# A minibinder against a transposon-transfer assisting protein

A helical methionine, flanked by a leucine and a phenylalanine, lay at the centre of the site. The target was a transposon-transfer assisting protein from Bacillota, possibly a single domain of it, and its partner was a helical minibinder of 94 residues. Nothing was measured in a laboratory: the structures were predicted, and each effect was judged by the model's score for the interface.

Target sequence: MMDLAMNFDADECLVTAMFDKGNRNDTMEAIDHIIPFLKGDADMIGLVCNTIRKLFCMSDEGYEVFLMDLEEYKMELEEEEEE

Starting binder: SRKEELRRRLERMANGFKNIAILLASILDPGLDPKEFERIISDPKTTQEEVDKLADKIVKNAKDPEKSKKILLDFINAHRRALKWKRGVERSMQ

Predicted starting complex, target first:
């Protein structure tokens, strides 16, 4: 039975948005580069590994849809900055 | 509140990616002044052009400067983005 737990928590969304490269594979590669620097930080290791796992289990088309949601979230954050 | 929770998440991430950027930059450029590097990448007035030139200097003698620059910039830009978003959330709470 395949578990399609595609729901990203808030931290996973933020990490993905911060490292997004416009497609799933390049984004996963960018996020994977974080891992060697996380020795001794179990919370960040868990966050990064879970984010990569969820991206791995996602289709490329699924990522494109997810990216549209991420872009909407980014716009909301930037709107709060502009006054 | 939800905004305070978001602010704390962004602060934590900004600090984490800052520390990674400092570590990587120090490995790539052993002569680096880490306090000056931290000041430059955390200053909202620093332009992306200045960030790019800083990265070029740091990776100049790296084994693979193009790859090292991409990775270093990813961390610097993640830090700066987290700080920008944190400041935006903080203003919305005033």
């Amino acid at each position: 039975m395949m578990d399609l737990a595609m729901n990203f928590d808030a931290d996973e969304c933020l990490v993905t948005a911060m490292f997004d490269k416009g497609n799933r594979n390049d984004t996963m590669e960018a996020i994977d580069h974080i891992i060697p620097f996380l020795k001794g930080d179990a919370d960040m290791i868990g966050l990064v590994c879970n984010t990569i796992r969820k991206l791995f289990c996602m289709s490329d088309e699924g990522y494109e849809v997810f990216l549209m949601d991420l872009e909407e979230y980014k716009m909301e954050l930037e709107e709060e900055e502009e006054e | 509140s939800r905004k305070e929770e978001l602010r704390r998440r962004l602060e934590r991430m900004a600090n984490g990616f800052k520390n990674i950027a400092i570590l990587l930059a120090s490995i790539l450029d052993p002569g680096l002044d880490p306090k000056e590097f931290e000041r430059i990448i955390s200053d909202p007035k620093t332009t992306q052009e200045e960030v790019d030139k800083l990265a070029d200097k740091i990776v100049k003698n790296a084994k693979d400067p193009e790859k090292s620059k991409k990775i270093l910039l990813d961390f610097i830009n993640a830090h700066r983005r987290a700080l920008k978003w944190k400041r935006g959330v903080e203003r919305s709470m005033q």

That methionine, target M18, formed a nonpolar surface with L14, F19, I34 and F37, bordered by charged residues such as D11, K21 and E81. The binder laid helices 1 and 4 across it. Each variant was made from the best design so far, the incumbent, and compared with it.

## The far end of helix 4

The first variant, W85R in binder helix 4, scored far below the starting design. The tryptophan had rested against target L14, A17, M18, K74 and L77, and with arginine the model could not place the binder with confidence. A flexible, charged side chain was probably a poor substitute for a broad ring on this largely nonpolar patch.

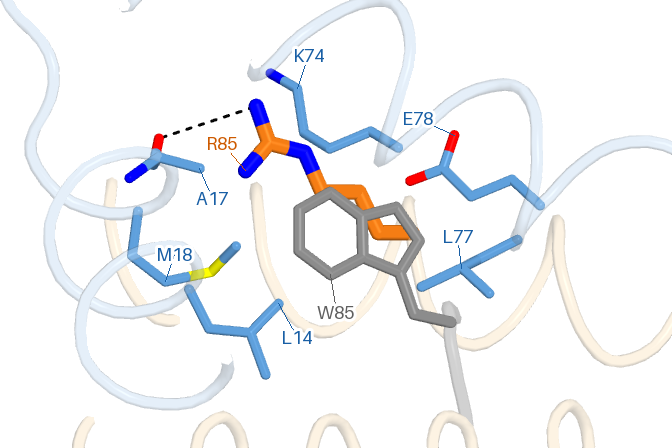
Binder change W85R, with the old side chain in gray, the new one in orange, and target L14, A17, M18, K74, L77 and E78 in blue. These views use one predicted model apiece and draw its polar contacts as dashes; a bond that most other predictions lack is treated as absent in the text.

Farther along the helix, R91N left predicted affinity about level and was not kept. The arginine had formed a salt bridge with target E81, whereas the shorter asparagine found no steady partner. This peripheral ion pair apparently contributed little.

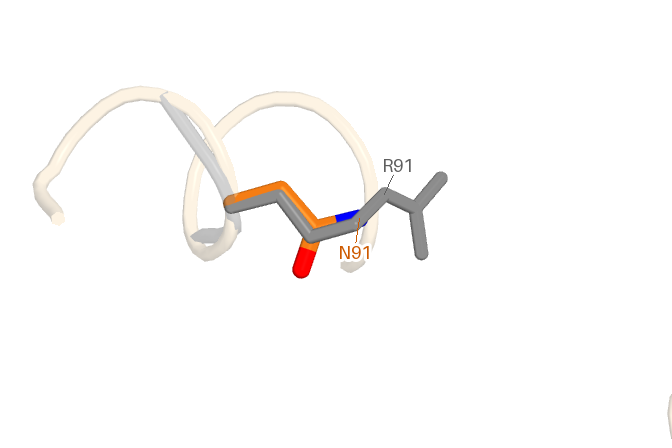
Binder change R91N, with the old binder laid onto the new pose and no target residue near enough to be drawn.

## Around target M18 and F19

M13V and I20Y, made together in helix 1, were predicted to impair binding. Binder M13 had lain against target D11, L14, V15 and M18, but valine only grazed M18 and M44. The tyrosine kept the isoleucine's contact with target F37 and added packing and a backbone hydrogen bond at L38. Meanwhile, binder I71, F75 and A82 lost their respective contacts with target H33, F19 and M18. Thinner central packing may have outweighed the gain at the edge, although neither change was tested alone.

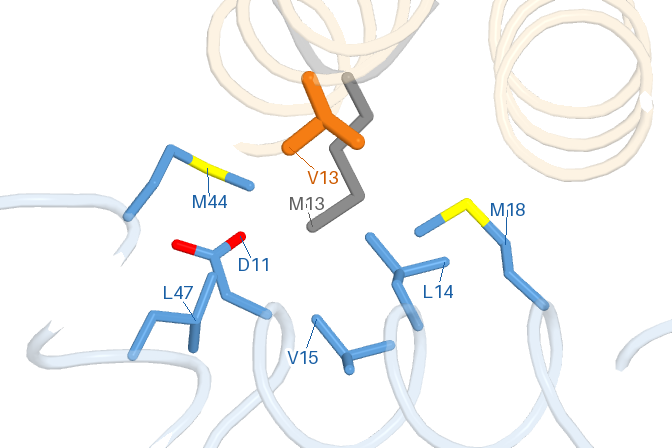
Binder change M13V beside target D11, L14, V15, M18, M44 and L47.

With R81L in helix 4, predicted affinity rose sharply, and this variant became the incumbent. The arginine had touched target M18 and donated hydrogen bonds to the backbone of A17 and M18. Leucine only brushed M18, but binder A78 gained contact with that methionine, as did binder R9 with target L14. The leucine's own contacts did not explain so large a gain. Possibly, removing a charge from beside the nonpolar patch let the helices settle better.

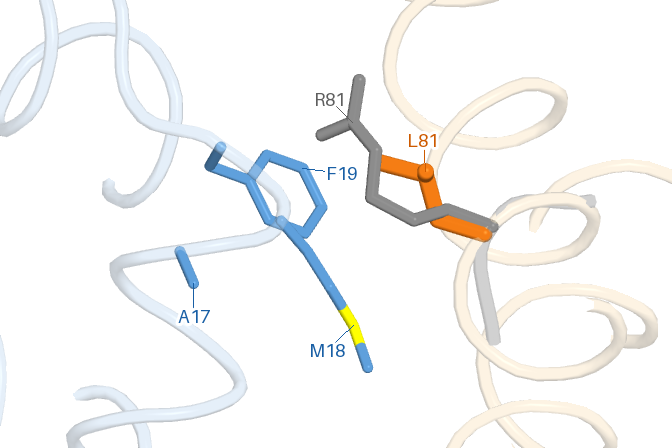
Binder change R81L beside target A17, M18 and F19.

One turn earlier, A78W was far inferior by the score. The alanine had sat against target M18 and F19, and tryptophan kept both while also reaching I34. Packing shifted elsewhere: binder L6, M13 and L81 gained contact with target L14, M44 and M18 respectively, while binder R9, M13 and I71 parted from L14, D11 and H33. The large ring may have forced the helices into a poorer arrangement despite the new contacts.

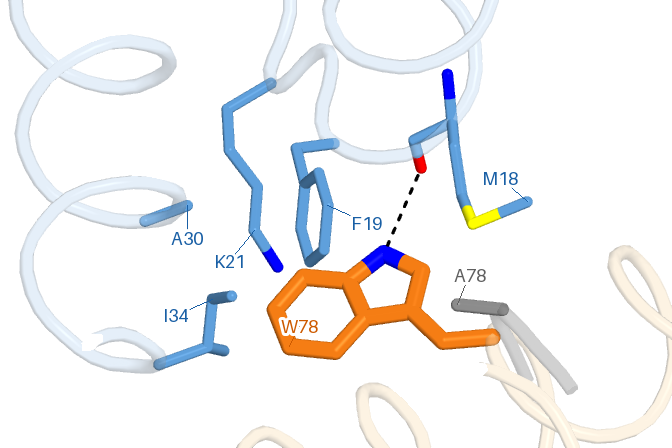
Binder change A78W among target M18, F19, K21, A30 and I34.

A78S, at the same position, also lowered predicted affinity steeply. The alanine's fit against target M18 and F19 gave way to a complex too uncertain to interpret. Serine is only slightly larger, so the likely cost was burying a hydroxyl group against nonpolar side chains.

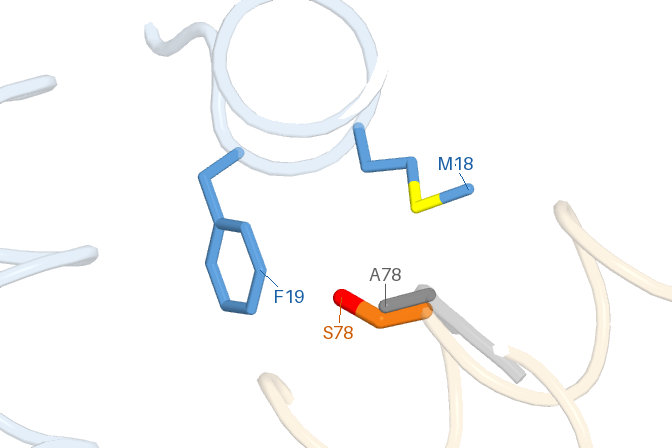
Binder change A78S next to target M18 and F19.

## The flanks at target L14 and I34

The next variant combined L6V in helix 1 with F75Y in helix 4 and scored far below the incumbent. Binder L6 had skimmed target L14, Y73 and L77, and valine skimmed only L77. Binder F75 had nestled among target F19, I34 and F37; tyrosine kept I34 and F37 and hydrogen-bonded to the backbone of H33. Binder W85 gained contact with target E78, while K84 and R91 lost target E81 and S92 lost E80. Accommodating the hydroxyl may have displaced helix 4, but the effects of the two changes could not be separated.

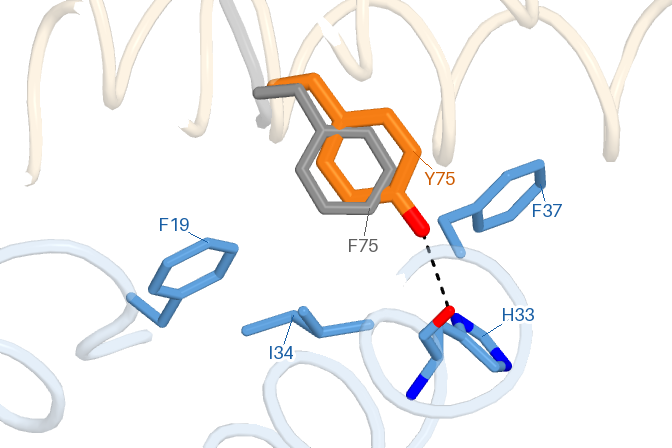
Binder change F75Y among target F19, H33, I34 and F37.

L6K alone made no appreciable difference to the score, and the incumbent stayed. Lysine leaned on target L77 in place of the leucine's glancing contacts, while binder M13, F17 and K84 lost touch with target V15, M44 and E81 respectively. Position 6 seemed peripheral enough to tolerate a charge.

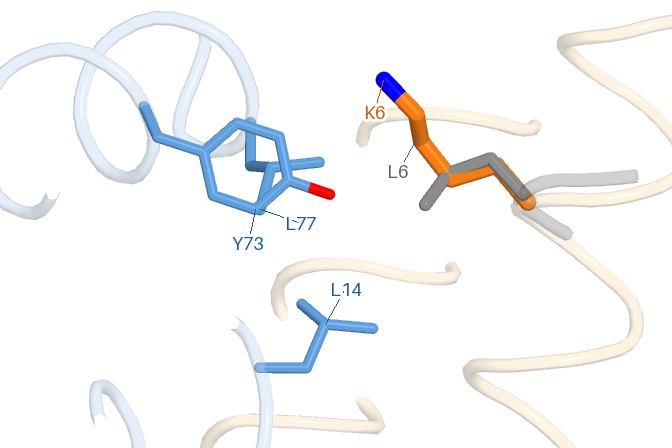
Binder change L6K near target L14, Y73 and L77.

Two turns along helix 1, M13N was predicted to impair binding severely. The methionine had covered target D11, L14, V15 and M18, and no reliable arrangement emerged with asparagine. A short, polar amide presumably could neither cover that surface nor replace the hydrogen bonds it would have made with water.

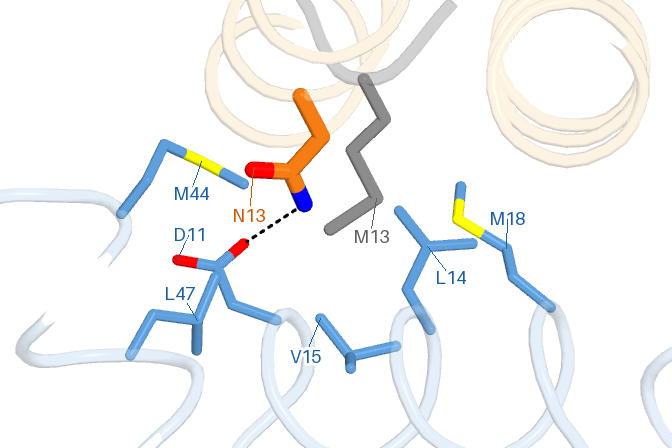
Binder change M13N with target D11, L14, V15, M18, M44 and L47.

Predicted affinity fell a long way with W85I in helix 4. The tryptophan had spanned target L14, A17 and M18 on one side and K74 and L77 on the other, whereas isoleucine left the binder's placement in doubt. Taken with W85R, this suggested that nonpolar character was insufficient and that the breadth of the ring mattered.

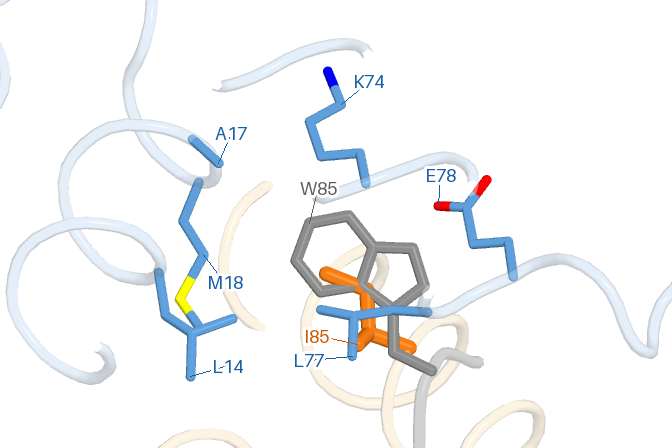
Binder change W85I among target L14, A17, M18, K74, L77 and E78.

In helix 1, L10M proved greatly inferior by the score. The leucine had pressed against target L14, and the methionine variant yielded no trustworthy complex. That contact alone hardly explained the size of the loss, though the branched, less flexible leucine may have fitted better or helped to brace the binder's own helices.

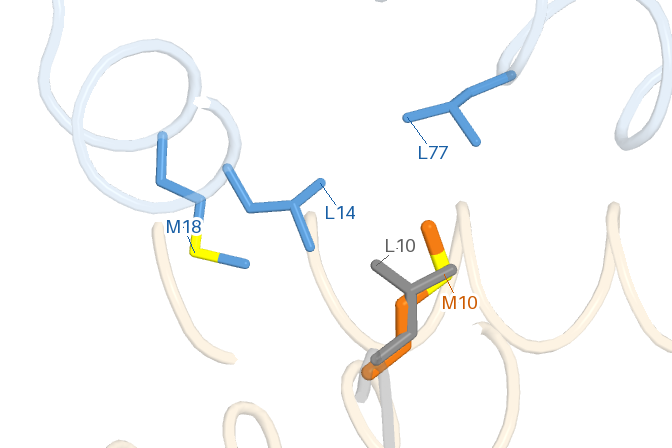
Binder change L10M near target L14, M18 and L77.

A78F, back in helix 4, scored far below the incumbent. Where alanine had fitted against target M18 and F19, phenylalanine left the model unsure how the proteins met. Together with the tryptophan and serine variants, it pointed to a space both tight and nonpolar.

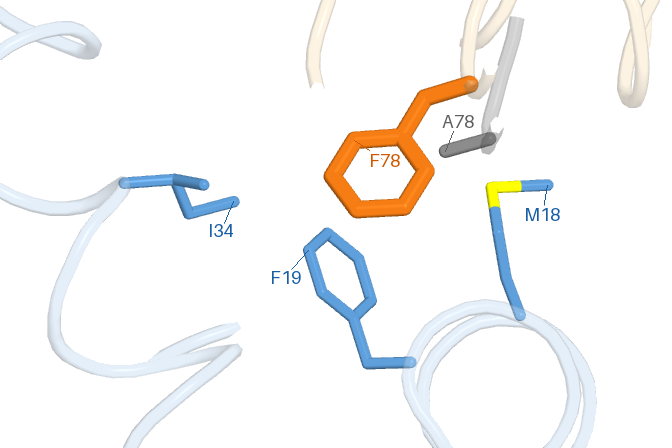
Binder change A78F beside target M18, F19 and I34.

A turn away, F75I raised predicted affinity and was carried forward with R81L. Of the phenylalanine's partners, target F19, I34 and F37, isoleucine retained only I34, and binder F17 lost its own contact with I34. The contacts therefore offered no direct explanation. A compact aliphatic side chain may have seated helix 4 more comfortably than an aromatic ring, a reading compatible with the earlier variant containing tyrosine.

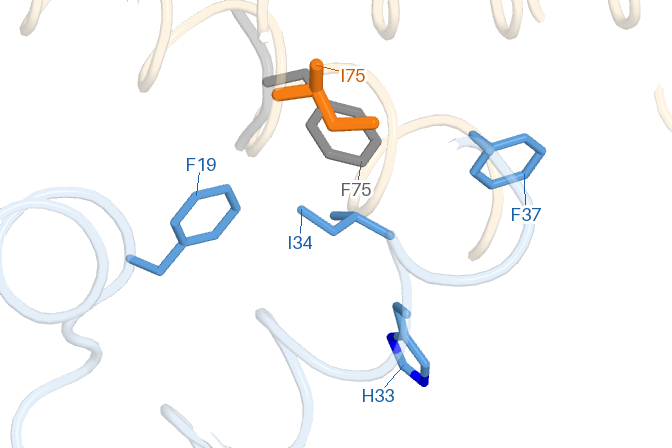
Binder change F75I among target F19, H33, I34 and F37.

## The acidic tail and the central patch

R91Y, near the end of helix 4, scored about level with the new incumbent and was set aside. In that incumbent, the arginine lay against target E81 and hydrogen-bonded to the backbone of E80 and E81. Tyrosine made only a glancing contact with E80, so those bonds appeared dispensable.

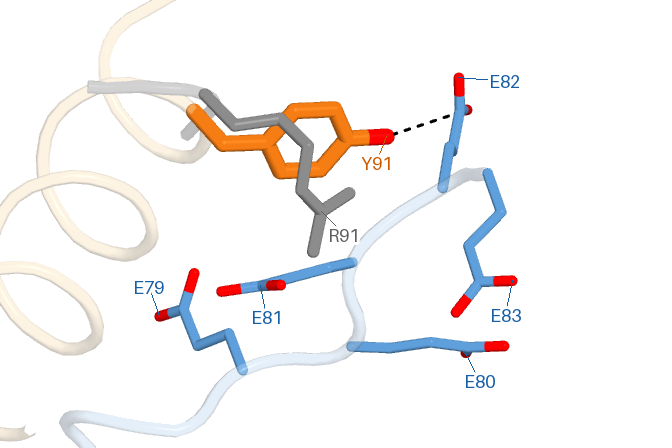
Binder change R91Y beside the target's glutamates E79 to E83.

R91Q was likewise predicted to be neutral for binding. Glutamine gave up the arginine's bonds to target E80 and E81 and formed no lasting contact of its own. The target's acidic tail was probably exposed and mobile, so that water competed well for its polar groups.

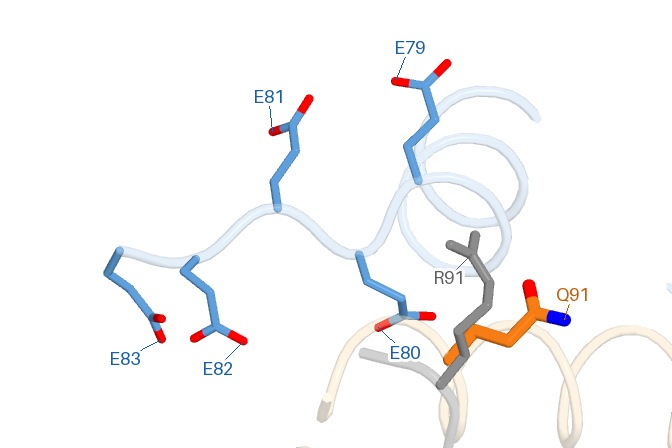
Binder change R91Q alongside target E79 to E83.

Nearer the middle of helix 4, A82W caused a large fall in predicted affinity. The alanine had only just reached target M18, and with tryptophan the model found no convincing placement. Light contact evidently did not imply spare room, and the ring may have crowded either the target or the binder's own side chains.

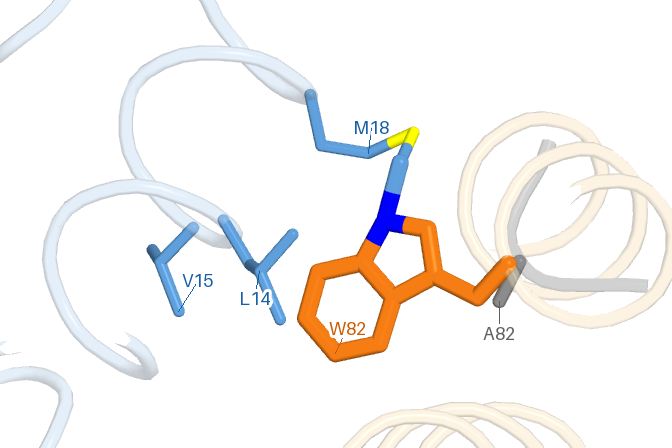
Binder change A82W near target L14, V15 and M18.

The helix 1 pair M13L and K18R was superior by the score, and both changes entered the incumbent. Leucine kept the methionine's packing against target L14 and M18 but dropped D11. At binder position 18, neither lysine nor arginine touched the target steadily. Leucine plausibly suited position 13 by being nonpolar, longer than valine and less flexible than methionine, but an indirect contribution from K18R could not be excluded.

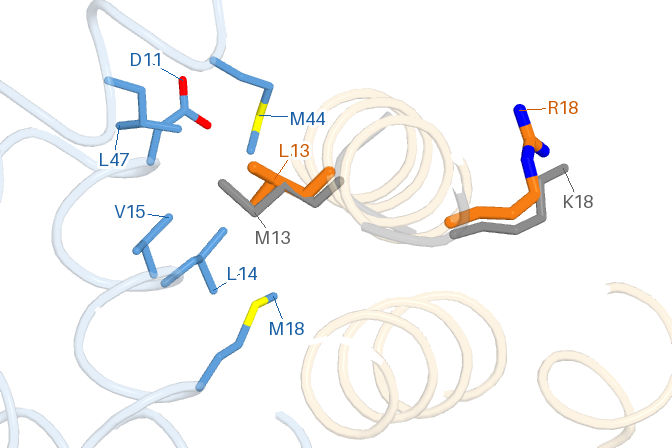
Binder change M13L, from the variant that also carried K18R, beside target D11, L14, V15, M18, M44 and L47.

At the tip of helix 4, S92T left the score essentially unchanged and was not adopted. The serine had touched target E80, while threonine held no consistent contact. Once again, an interaction with the acidic tail seemed to count for little.

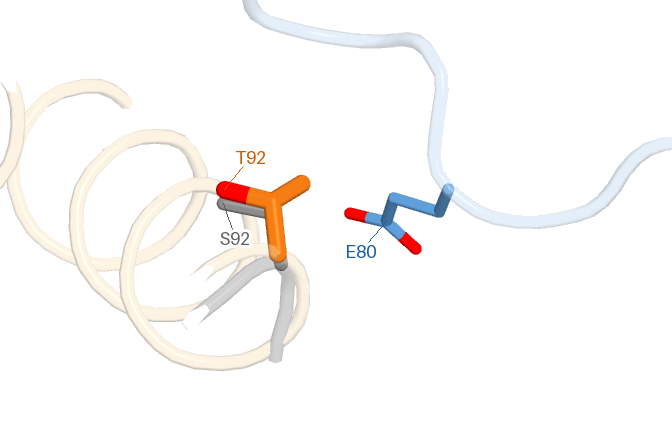
Binder change S92T next to target E80.

## The interface as a whole

The best design carried M13L, K18R, F75I and R81L. It scored far above the start, and its interface was predicted with confidence.

Final binder: SRKEELRRRLERLANGFRNIAILLASILDPGLDPKEFERIISDPKTTQEEVDKLADKIVKNAKDPEKSKKILLDIINAHRLALKWKRGVERSMQ

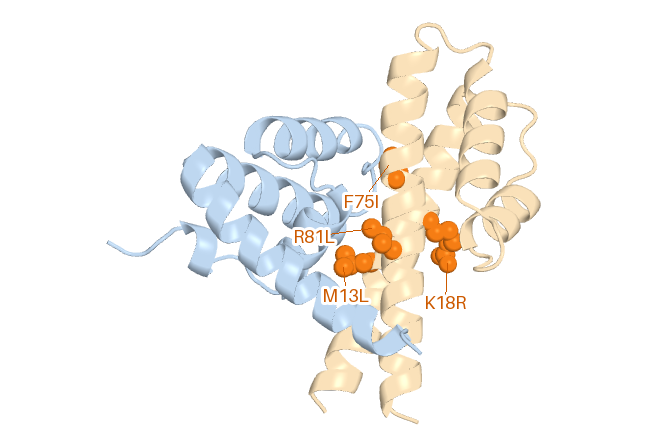
The final complex, with the target in pale blue, the binder in pale orange and the side chains that differ from the start as orange spheres.

The predictions favored close, nonpolar coverage of target L14, M18, F19 and I34. On binder helix 4, this meant a broad tryptophan at 85, leucine rather than arginine at 81, isoleucine rather than phenylalanine at 75, and small alanines at 78 and 82. On helix 1, it meant leucine at 10 and a nonpolar side chain of sufficient reach at 13, where leucine did best in the company of K18R.

Other contacts completed the modelled interface without being tested individually. Binder F17 lay on target M18, F19 and M44, binder I20, L23, L24 and I27 surrounded target F37, and binder R9 and D74 formed salt bridges with target D11 and K21. At the rim, binder positions 6, 91 and 92 tolerated every single change tried there.

The predictions argued against polar or charged side chains on the central patch, bulky rings at 78 or 82, and giving up the tryptophan at 85 or the leucine at 10. They favored matching the size and shape of each nonpolar side chain to its place over simply adding contacts or hydrogen bonds.